# Substitutions in a minibinder against a bacterial DUF1810 protein

The surface covered by the binder, on a bacterial DUF1810 domain-containing protein, combined helical and loop residues and presented aromatic, aliphatic and charged side chains. The 74-residue minibinder met it with two helices and the loop between them. All structures and outcomes below came from a structural model and, although plausible, were not verified by measurement.

Target sequence: MTSAPPSHRDPHDLDRFVLAQESVFDRALTELRAGHKETHWMWFIFPQCAGLGFTPMNVRFSIKSRAEAAAYLAHPTLGRRLREAATASMSVASHSAHDIFADDARKLHSSATLFDAIEPASVFDRLLAHFFDGVRDAATVKWLAASTDEKSNGRS

Starting binder sequence: MRRREETREERRRRRRRELREQYRLYKRILRILYRAGKLDLEEYRDAVASLRRYYRSKGYDPRDDDDDDDDDLQ

Here is the predicted structure of the unmutated complex.
């Protein structure tokens, strides 16, 4: 009991998100539903793909592959929380992404673009339509294309 | 009455507060990961050192406020 190894069932270590979110998720929902982000939770609640930020925390909480993004959405806790947060972000329909997120609107844009690519025609598509006129984040689209090309190339 | 633009001093104080809040949150997350066994003590210390270097480069030295203490670590 004292030293059970990490489960190979979590090959992406998604548990790091579950742990980080425990102290911030309810507050994040409250702020989103009020239409104004006030505290710092963006990377844990709306993850973006790797390579868009360079702080140690951004690197640790970035999504490293399409497979990780798919596993995130399939995760019973993380998938539910992400969809709840996306829905909550649209609660005050008159507020723009900048009204709610200020400079973090860029992270919302990249996160929604990432997960829309994994799960099309879902809340992420609606979020992109609502806040960004349906425009996808170019850096994330490029990352998605490169990730697919890297896997299909089969380099060793 | 229209909201006044921030002065230079007010903007500097707000940025410092924001950087401190970010640093404190991220350090708390690193501590949670350490206590859950996701980081060993050396990895935790290296991560905090990297975090401190980053915030110094942004103009905030965490030691200036003397708010951070790792004495709680097991």
């Amino acid at each position: 009991m004292t030293s059970a190894p990490p489960s190979h069932r979590d090959p992406h270590d998604l548990d790091r998100f579950v742990l980080a979110q425990e102290s911030v998720f309810d507050r994040a929902l409250t702020e989103l539903r009020a239409g104004h982000k006030e505290t710092h939770w963006m990377w844990f609640i709306f993850p973006q793909c790797a390579g868009l930020g360079f702080t140690p925390m951004n690197v640790r909480f970035s999504i490293k592959s399409r497979a990780e993004a798919a596993a995130y959405l399939a995760h019973p806790t993380l998938g539910r929380r992400l969809r709840e947060a996306a829905t909550a972000s649209m609660s005050v329909a008159s507020h723009s992404a900048h009204d709610i997120f200020a400079d973090d609107a860029r992270k919302l844009h990249s996160s929604a673009t990432l997960f829309d690519a994994i799960e099309p025609a879902s809340v992420f598509d609606r979020l992109l339509a609502h806040f960004f006129d349906g425009v996808r984040d170019a850096a994330t689209v490029k990352w998605l294309a490169a990730s697919t090309d890297e896997k299909s190339n089969g380099r060793s | 009455m229209r909201r006044r633009e921030e002065t230079r001093e007010e903007r500097r104080r707000r940025r410092r507060r924001e950087l401190r809040e970010q640093y404190r949150l991220y350090k708390r997350i690193l501590r949670i990961l350490y206590r859950a066994g996701k980081l060993d003590l050396e990895e935790y210390r290296d991560a905090v050192a990297s975090l401190r270097r980053y915030y110094r480069s942004k103009g905030y030295d965490p030691r200036d406020d003397d708010d951070d203490d790792d004495d709680d670590l097991q």

Each candidate was built from, and compared with, the best design so far. All substitutions were in the binder.

## 1. Glu21Tyr/Lys38Pro

The predicted binding outcome for Glu21Tyr/Lys38Pro was a loss. Glu21, in helix 1, had grazed target His40, while Lys38, in the loop, had formed salt bridges with target Asp13 and Asp15 and lain against Leu19. Proline cannot form salt bridges, but the variant could not be placed reliably, and neither substitution was isolated. The starting design was retained.

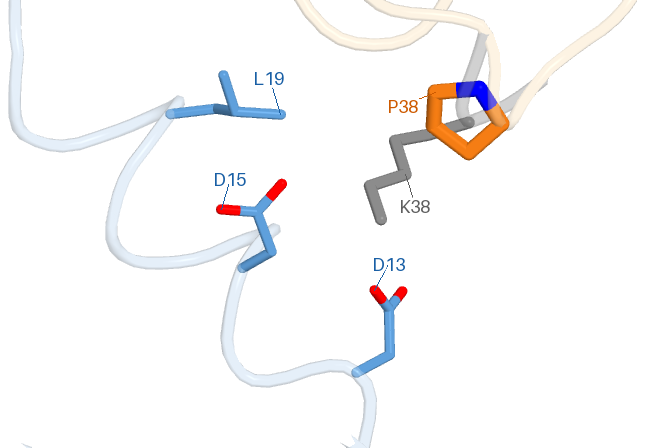
Lys38Pro overlaid on the earlier pose near target Asp13, Asp15 and Leu19, with the old side chain gray, the new one orange and target residues blue. These views use one predicted model apiece and draw its polar contacts as dashes; the discussion ignores those that don't recur across predictions.

## 2. Ser50Ala/Tyr54Gln

According to the prediction, Ser50Ala/Tyr54Gln made the binder better at holding the target. Both helix 2 positions kept their partners: target Pro56 for residue 50 and Thr55 for residue 54. Alanine favors helices and may have suited the nonpolar proline ring, although the contacts did not reveal which substitution helped. Both were carried forward.

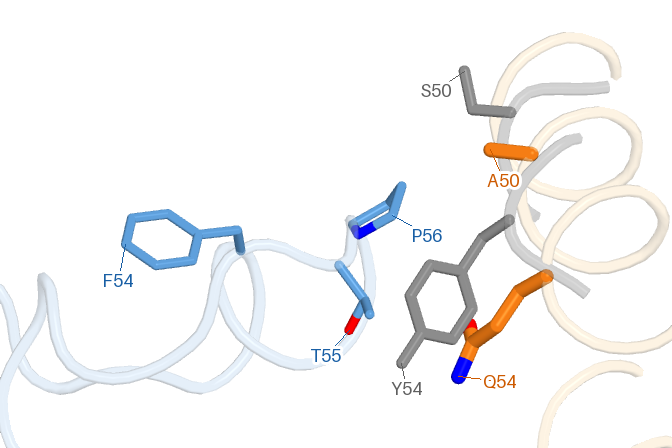
Ser50Ala/Tyr54Gln beside target Phe54, Thr55 and Pro56.

## 3. Leu30Phe

In the Leu30Phe variant, the modelled interaction with the target was strengthened. From helix 1, leucine had reached only target Met57, whereas phenylalanine also met Pro56 and Arg60. Binder Leu39 gained contact with Arg60 as well. The broad ring probably covered this patch more completely, and it was kept.

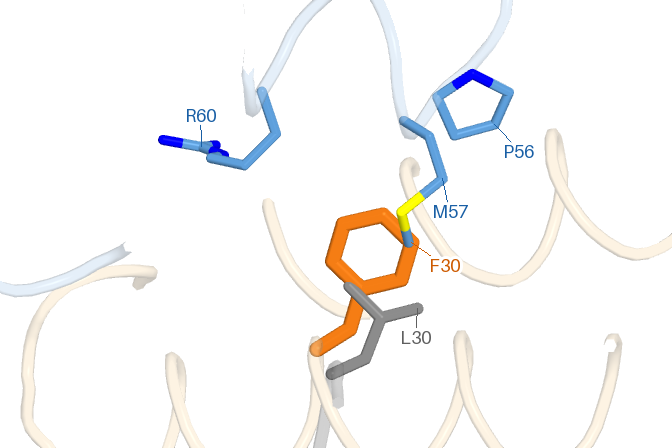
Leu30Phe with target Pro56, Met57 and Arg60.

## 4. Ile32Thr/Gln54Ala

For Ile32Thr/Gln54Ala, the computed result was a large loss. Ile32, in helix 1, had rested against target Leu19, and Gln54 against Thr55. Both replacements were smaller, and threonine brought a hydroxyl to a hydrophobic contact. Either could have been responsible; no dependable pose emerged, and the pair was discarded.

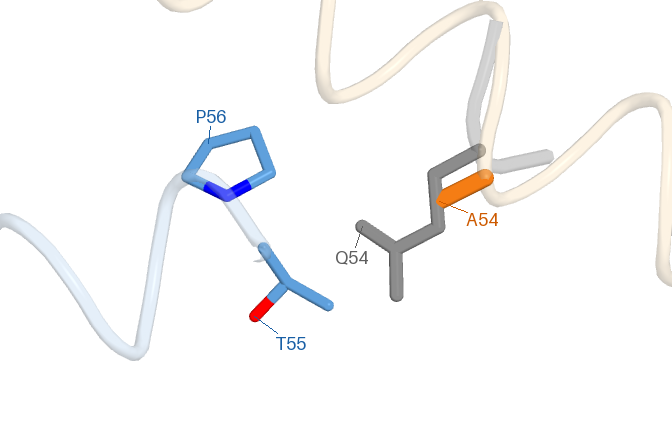
Gln54Ala superimposed on the earlier pose beside target Thr55 and Pro56.

## 5. Leu51Val

Leu51Val was predicted to make the binder much worse at holding the target. Either side chain at this helix 2 position touched target Pro56, although binder Tyr26 lost contact with His40 in the variant. Valine is shorter and less favorable in helices, so it may have shifted the binder, but the contacts hardly explained so large an effect. Leu51 stayed.

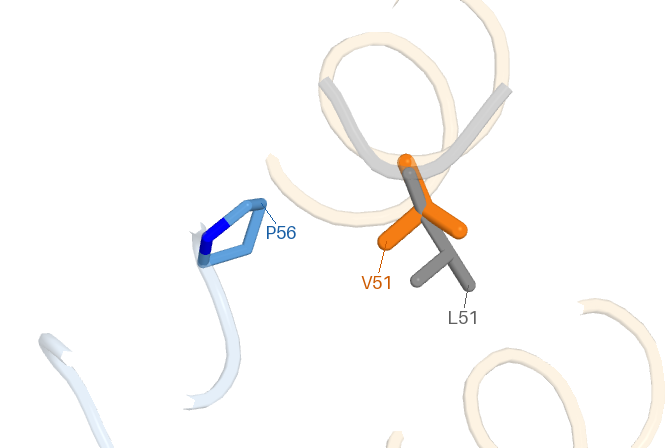
Leu51Val next to target Pro56.

## 6. Arg28Ser/Leu33Trp

With Arg28Ser/Leu33Trp, the predicted interaction was greatly weakened. In helix 1, Arg28 had lacked a steady target partner, while Leu33 had lain against target Arg16 and Arg60. Tryptophan may have been too bulky there, but the model settled on no clear arrangement, and a cost from Arg28Ser could not be excluded. Neither was kept.

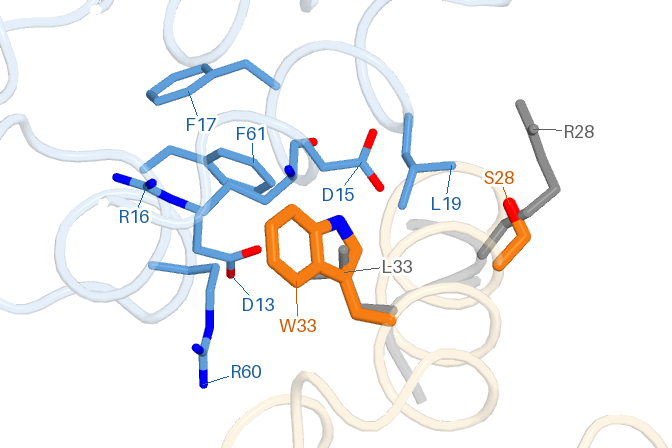
Arg28Ser/Leu33Trp laid over the earlier pose, with target residues including Arg16, Leu19 and Arg60.

## 7. Lys38Ala

The binding outcome computed for Lys38Ala was a large loss. Alanine could neither reach nor pair with target Asp13 and Asp15 as lysine had, and the variant had no reliable placement. This lone substitution suggested that a long polar side chain helped anchor the loop. Lysine was retained.

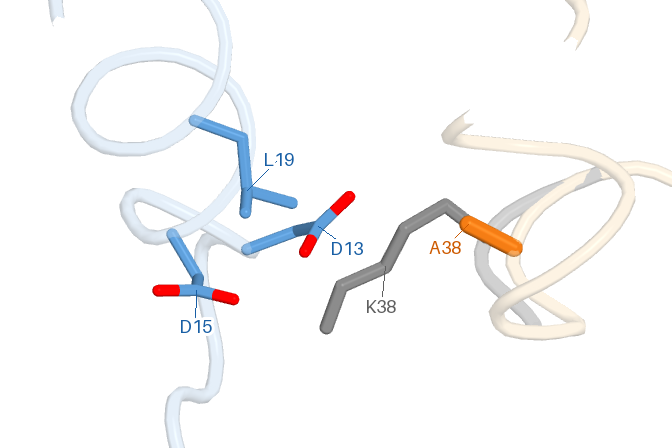
Lys38Ala overlaid on the earlier pose near target Asp13, Asp15 and Leu19.

## 8. Gln54Asn

In the prediction, Gln54Asn left the binder worse at holding the target. Asparagine preserved the contact with target Thr55 and added one with Pro56, so lost contacts were not the explanation. Its lower helix propensity may have contributed. Gln54 remained.

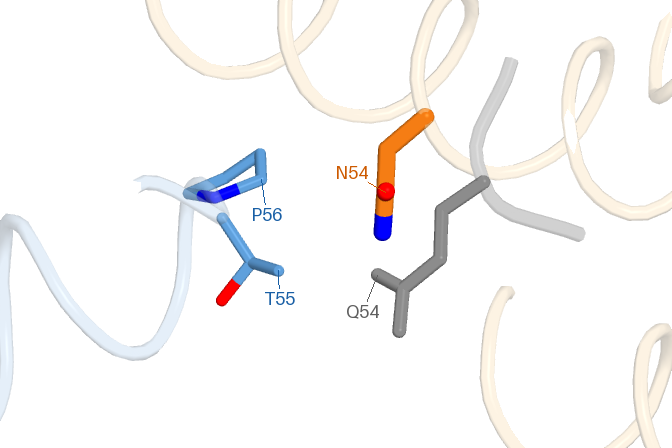
Gln54Asn beside target Thr55 and Pro56.

## 9. Phe30Gln

In the Phe30Gln variant, the modelled interaction was severely weakened. Phenylalanine had spanned target Pro56, Met57 and Arg60, whereas glutamine only brushed Met57. Together with the earlier advantage over leucine, this implied a preference for a broad nonpolar face. Phe30 was kept.

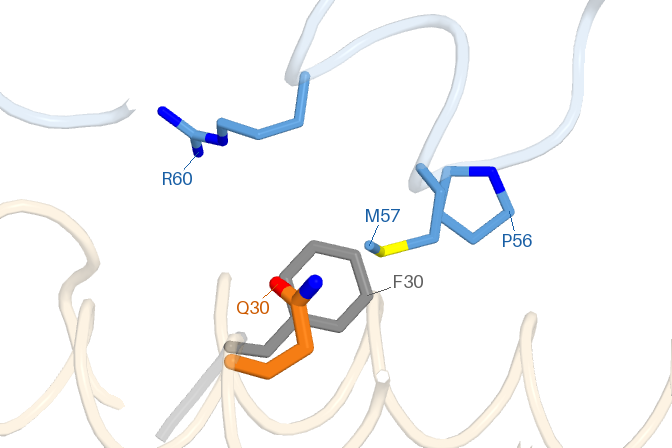
Phe30Gln with target Pro56, Met57 and Arg60.

## 10. Leu25Ala

The predicted outcome for Leu25Ala was a gain. This helix 1 position exchanged its contact with target Val24 for one with His40. Elsewhere, binder Ala36 reached target Leu19, and binder Tyr26 lost contact with Phe44. The smaller side chain may have let the helix settle more favorably. This candidate became the best design so far.

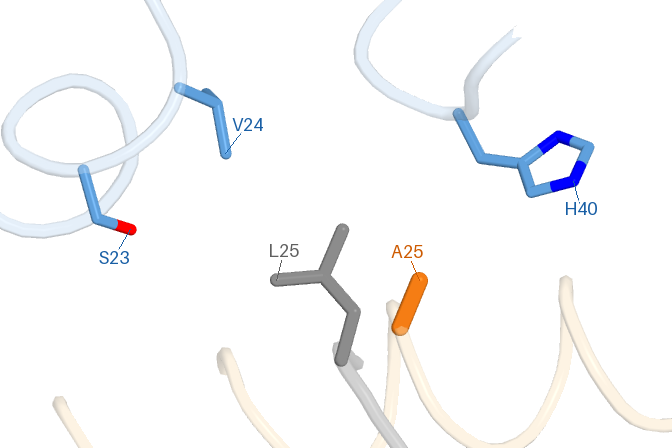
Leu25Ala near target Ser23, Val24 and His40.

## 11. Ala25Asn/Ala50Ile

According to the model, Ala25Asn/Ala50Ile made the binder far worse at holding the target. The alanines had sat against target His40 and Pro56, respectively. Larger side chains might have crowded either site, but the binding geometry was uncertain and the two effects were inseparable. Both alanines stayed.

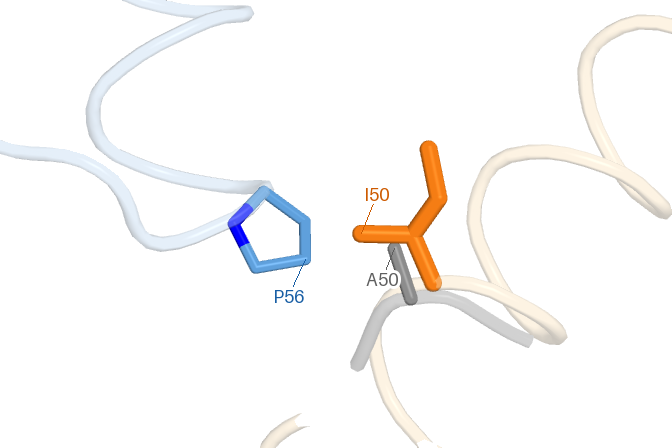
Ala50Ile beside target Pro56.

## 12. Glu21Ser/Tyr26Ala

In the Glu21Ser/Tyr26Ala variant, the computed interaction was strengthened. Ser21 formed a hydrogen bond with target His40, which glutamate had only skimmed. Further along helix 1, Ala26 kept tyrosine's contact with target Met57 but gave up His40 and Trp43. Binder Ile29 gained contact with Met57, while Leu39 lost Arg60. The hydrogen bond, the reduced bulk or both may have helped, and the pair was carried forward.

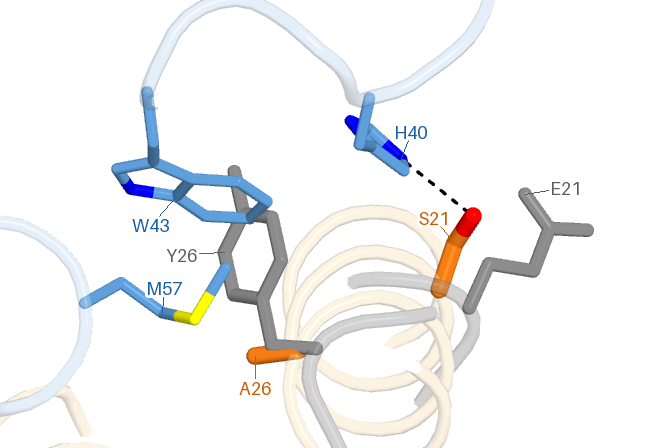
Glu21Ser/Tyr26Ala with target His40, Trp43 and Met57.

## 13. Ala26Phe

Against the best design so far, Ala26Phe gave a large predicted loss. Phenylalanine reached target His40 and Trp43 in addition to Met57, much as tyrosine had, so the extra contacts brought no net benefit. A ring here may have kept helix 1 from seating well. Ala26 was retained.

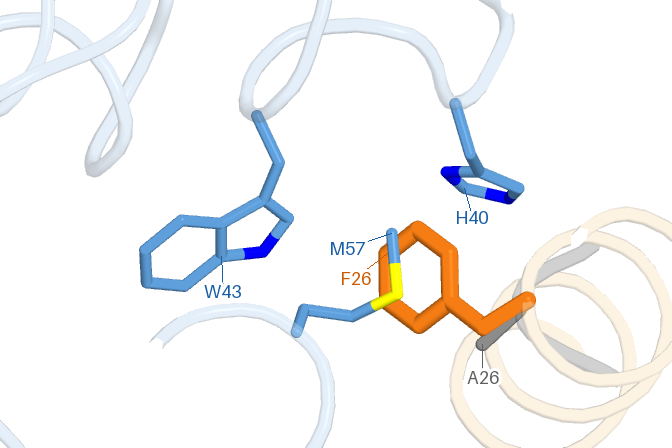
Ala26Phe among target His40, Trp43 and Met57.

## 14. Gln22Glu/Lys38Gln

Gln22Glu/Lys38Gln was predicted to leave the binder about as good at holding the target. In helix 1, Glu22 kept glutamine's contact with target His40 and added a backbone hydrogen bond to it, along with a contact with Trp43. Gln38 traded the salt bridges for a hydrogen bond to target Asp13 and stayed against Leu19. A long neutral polar residue may thus have sufficed at position 38, unless Glu22 offset a loss. The pair was not adopted.

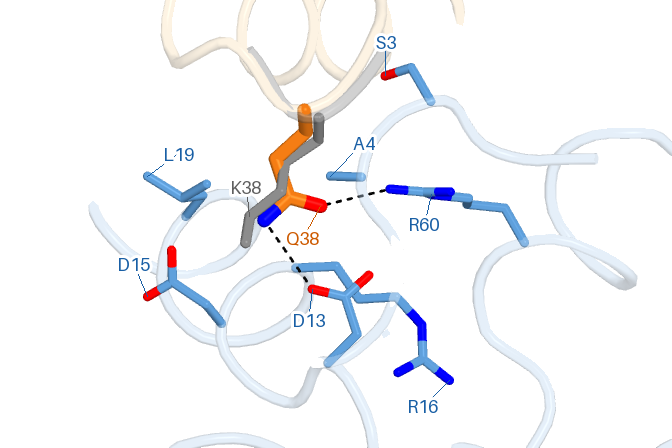
Lys38Gln with target residues including Asp13, Asp15 and Leu19.

## 15. Glu18Asp/Lys38Phe

With Glu18Asp/Lys38Phe, the modelled interaction was sharply weakened. Glu18, in helix 1, had been only marginally in contact with target His40. Phenylalanine at position 38 offered no polar group to target Asp13 or Asp15, which made it the likelier cause, although it was not tested alone and the pose was unresolved. Both substitutions were dropped.

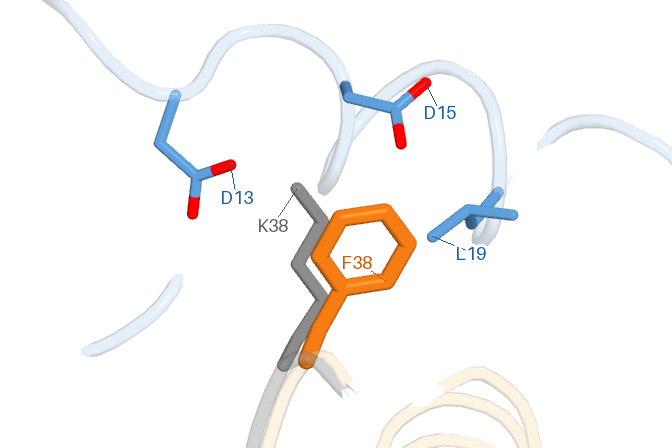
Lys38Phe superimposed on the earlier pose near target Asp13, Asp15 and Leu19.

## 16. Ala36Asp/Leu51Lys

The computed outcome for Ala36Asp/Leu51Lys was a large loss. Ala36, in helix 1, had lain against target Leu19, and Leu51 against Pro56. Each substitution put a charge at a nonpolar contact, which probably carried a cost in shedding water. No trustworthy pose was obtained, and neither was kept.

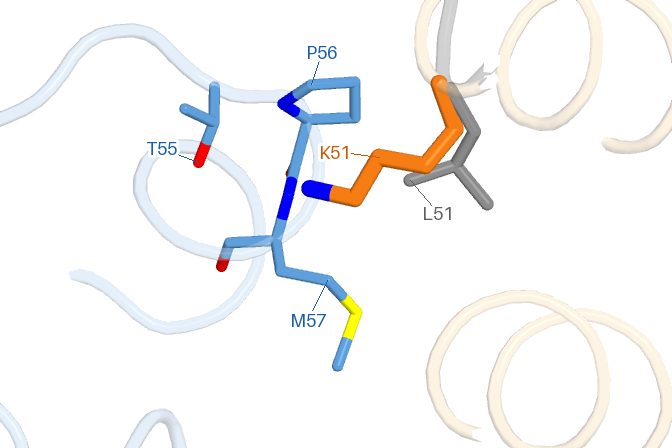
Leu51Lys laid over the earlier pose beside target Thr55, Pro56 and Met57.

## 17. Ser21Asn/Ala47Asn

By the prediction, Ser21Asn/Ala47Asn made the binder no better or worse at holding the target. Asn21 lost serine's hydrogen bond and merely grazed target His40, and binder Ala25 also lost contact with that histidine. In helix 2, Asn47 lightly touched target Pro56, as alanine had, and also Arg60. The hydrogen bond therefore appeared dispensable, at least in this combination. The best design so far was unchanged.

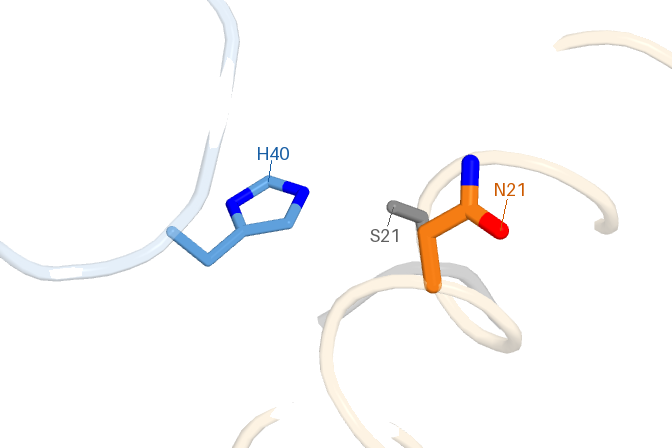
Ser21Asn beside target His40.

## 18. Ala25Leu/Phe30Leu

In the Ala25Leu/Phe30Leu variant, the predicted interaction was greatly weakened. Leu25 met target Trp43 as well as His40, and binder Ala26 also reached Trp43. Leu30, however, lost target Pro56 and Arg60 and scarcely reached Met57. Both substitutions reversed earlier individual gains, so both probably contributed. They were discarded.

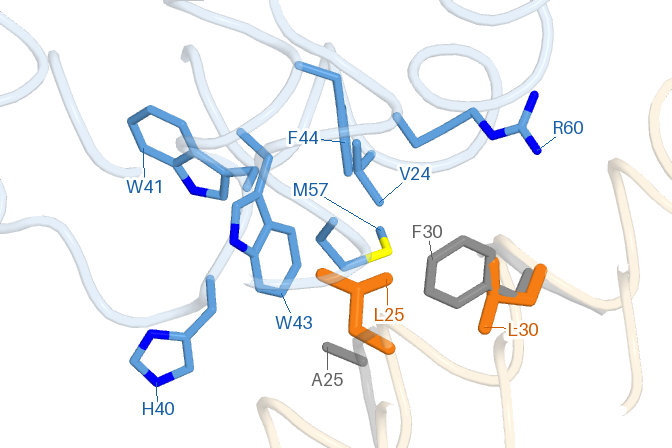
Ala25Leu/Phe30Leu with target residues including His40, Trp43, Met57 and Arg60.

## Final design and predicted preferences of the target

The best design overall was candidate 12, which carried Glu21Ser/Leu25Ala/Tyr26Ala/Leu30Phe/Ser50Ala/Tyr54Gln. It was predicted to bind far better than the starting design, with a confidently modelled interface.

Final binder sequence: MRRREETREERRRRRRRELRSQYRAAKRIFRILYRAGKLDLEEYRDAVAALRRQYRSKGYDPRDDDDDDDDDLQ

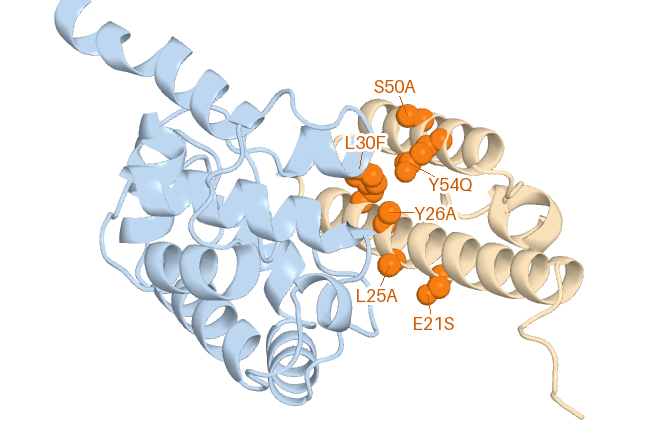
The final complex, with the target pale blue, the binder pale orange and side chains that differ from the start as orange spheres.

The predictions favored a hydrophobic face on helix 1. Binder Phe30 covered target Pro56, Met57 and Arg60, and outperformed both leucine and glutamine. Binder Ile29, never varied, met target Ala20, Phe44, Met57 and Phe61, while binder Ile32, Leu33 and Ala36 lay against target Leu19. Alanine was favored at positions 25 and 26, where larger side chains fared worse even when they touched more of the target.

Around this core, the model favored a long polar residue at binder position 38, with lysine pairing with target Asp13 and Asp15 and glutamine a possible alternative. The hydrogen bonds from binder Ser21 to target His40 and from binder Arg28 to target Ser23 were not shown to be essential. On helix 2, the preferred arrangement placed Ala50 and Leu51 against target Pro56, and Gln54 against target Thr55.

The predictions argued against a ring at binder position 26, shorter side chains at 51 and 54, and a nonpolar residue at 38. On the weaker evidence of paired substitutions, they also discouraged added bulk at 33 and 50, a polar residue at 32, and charge at 36 and 51.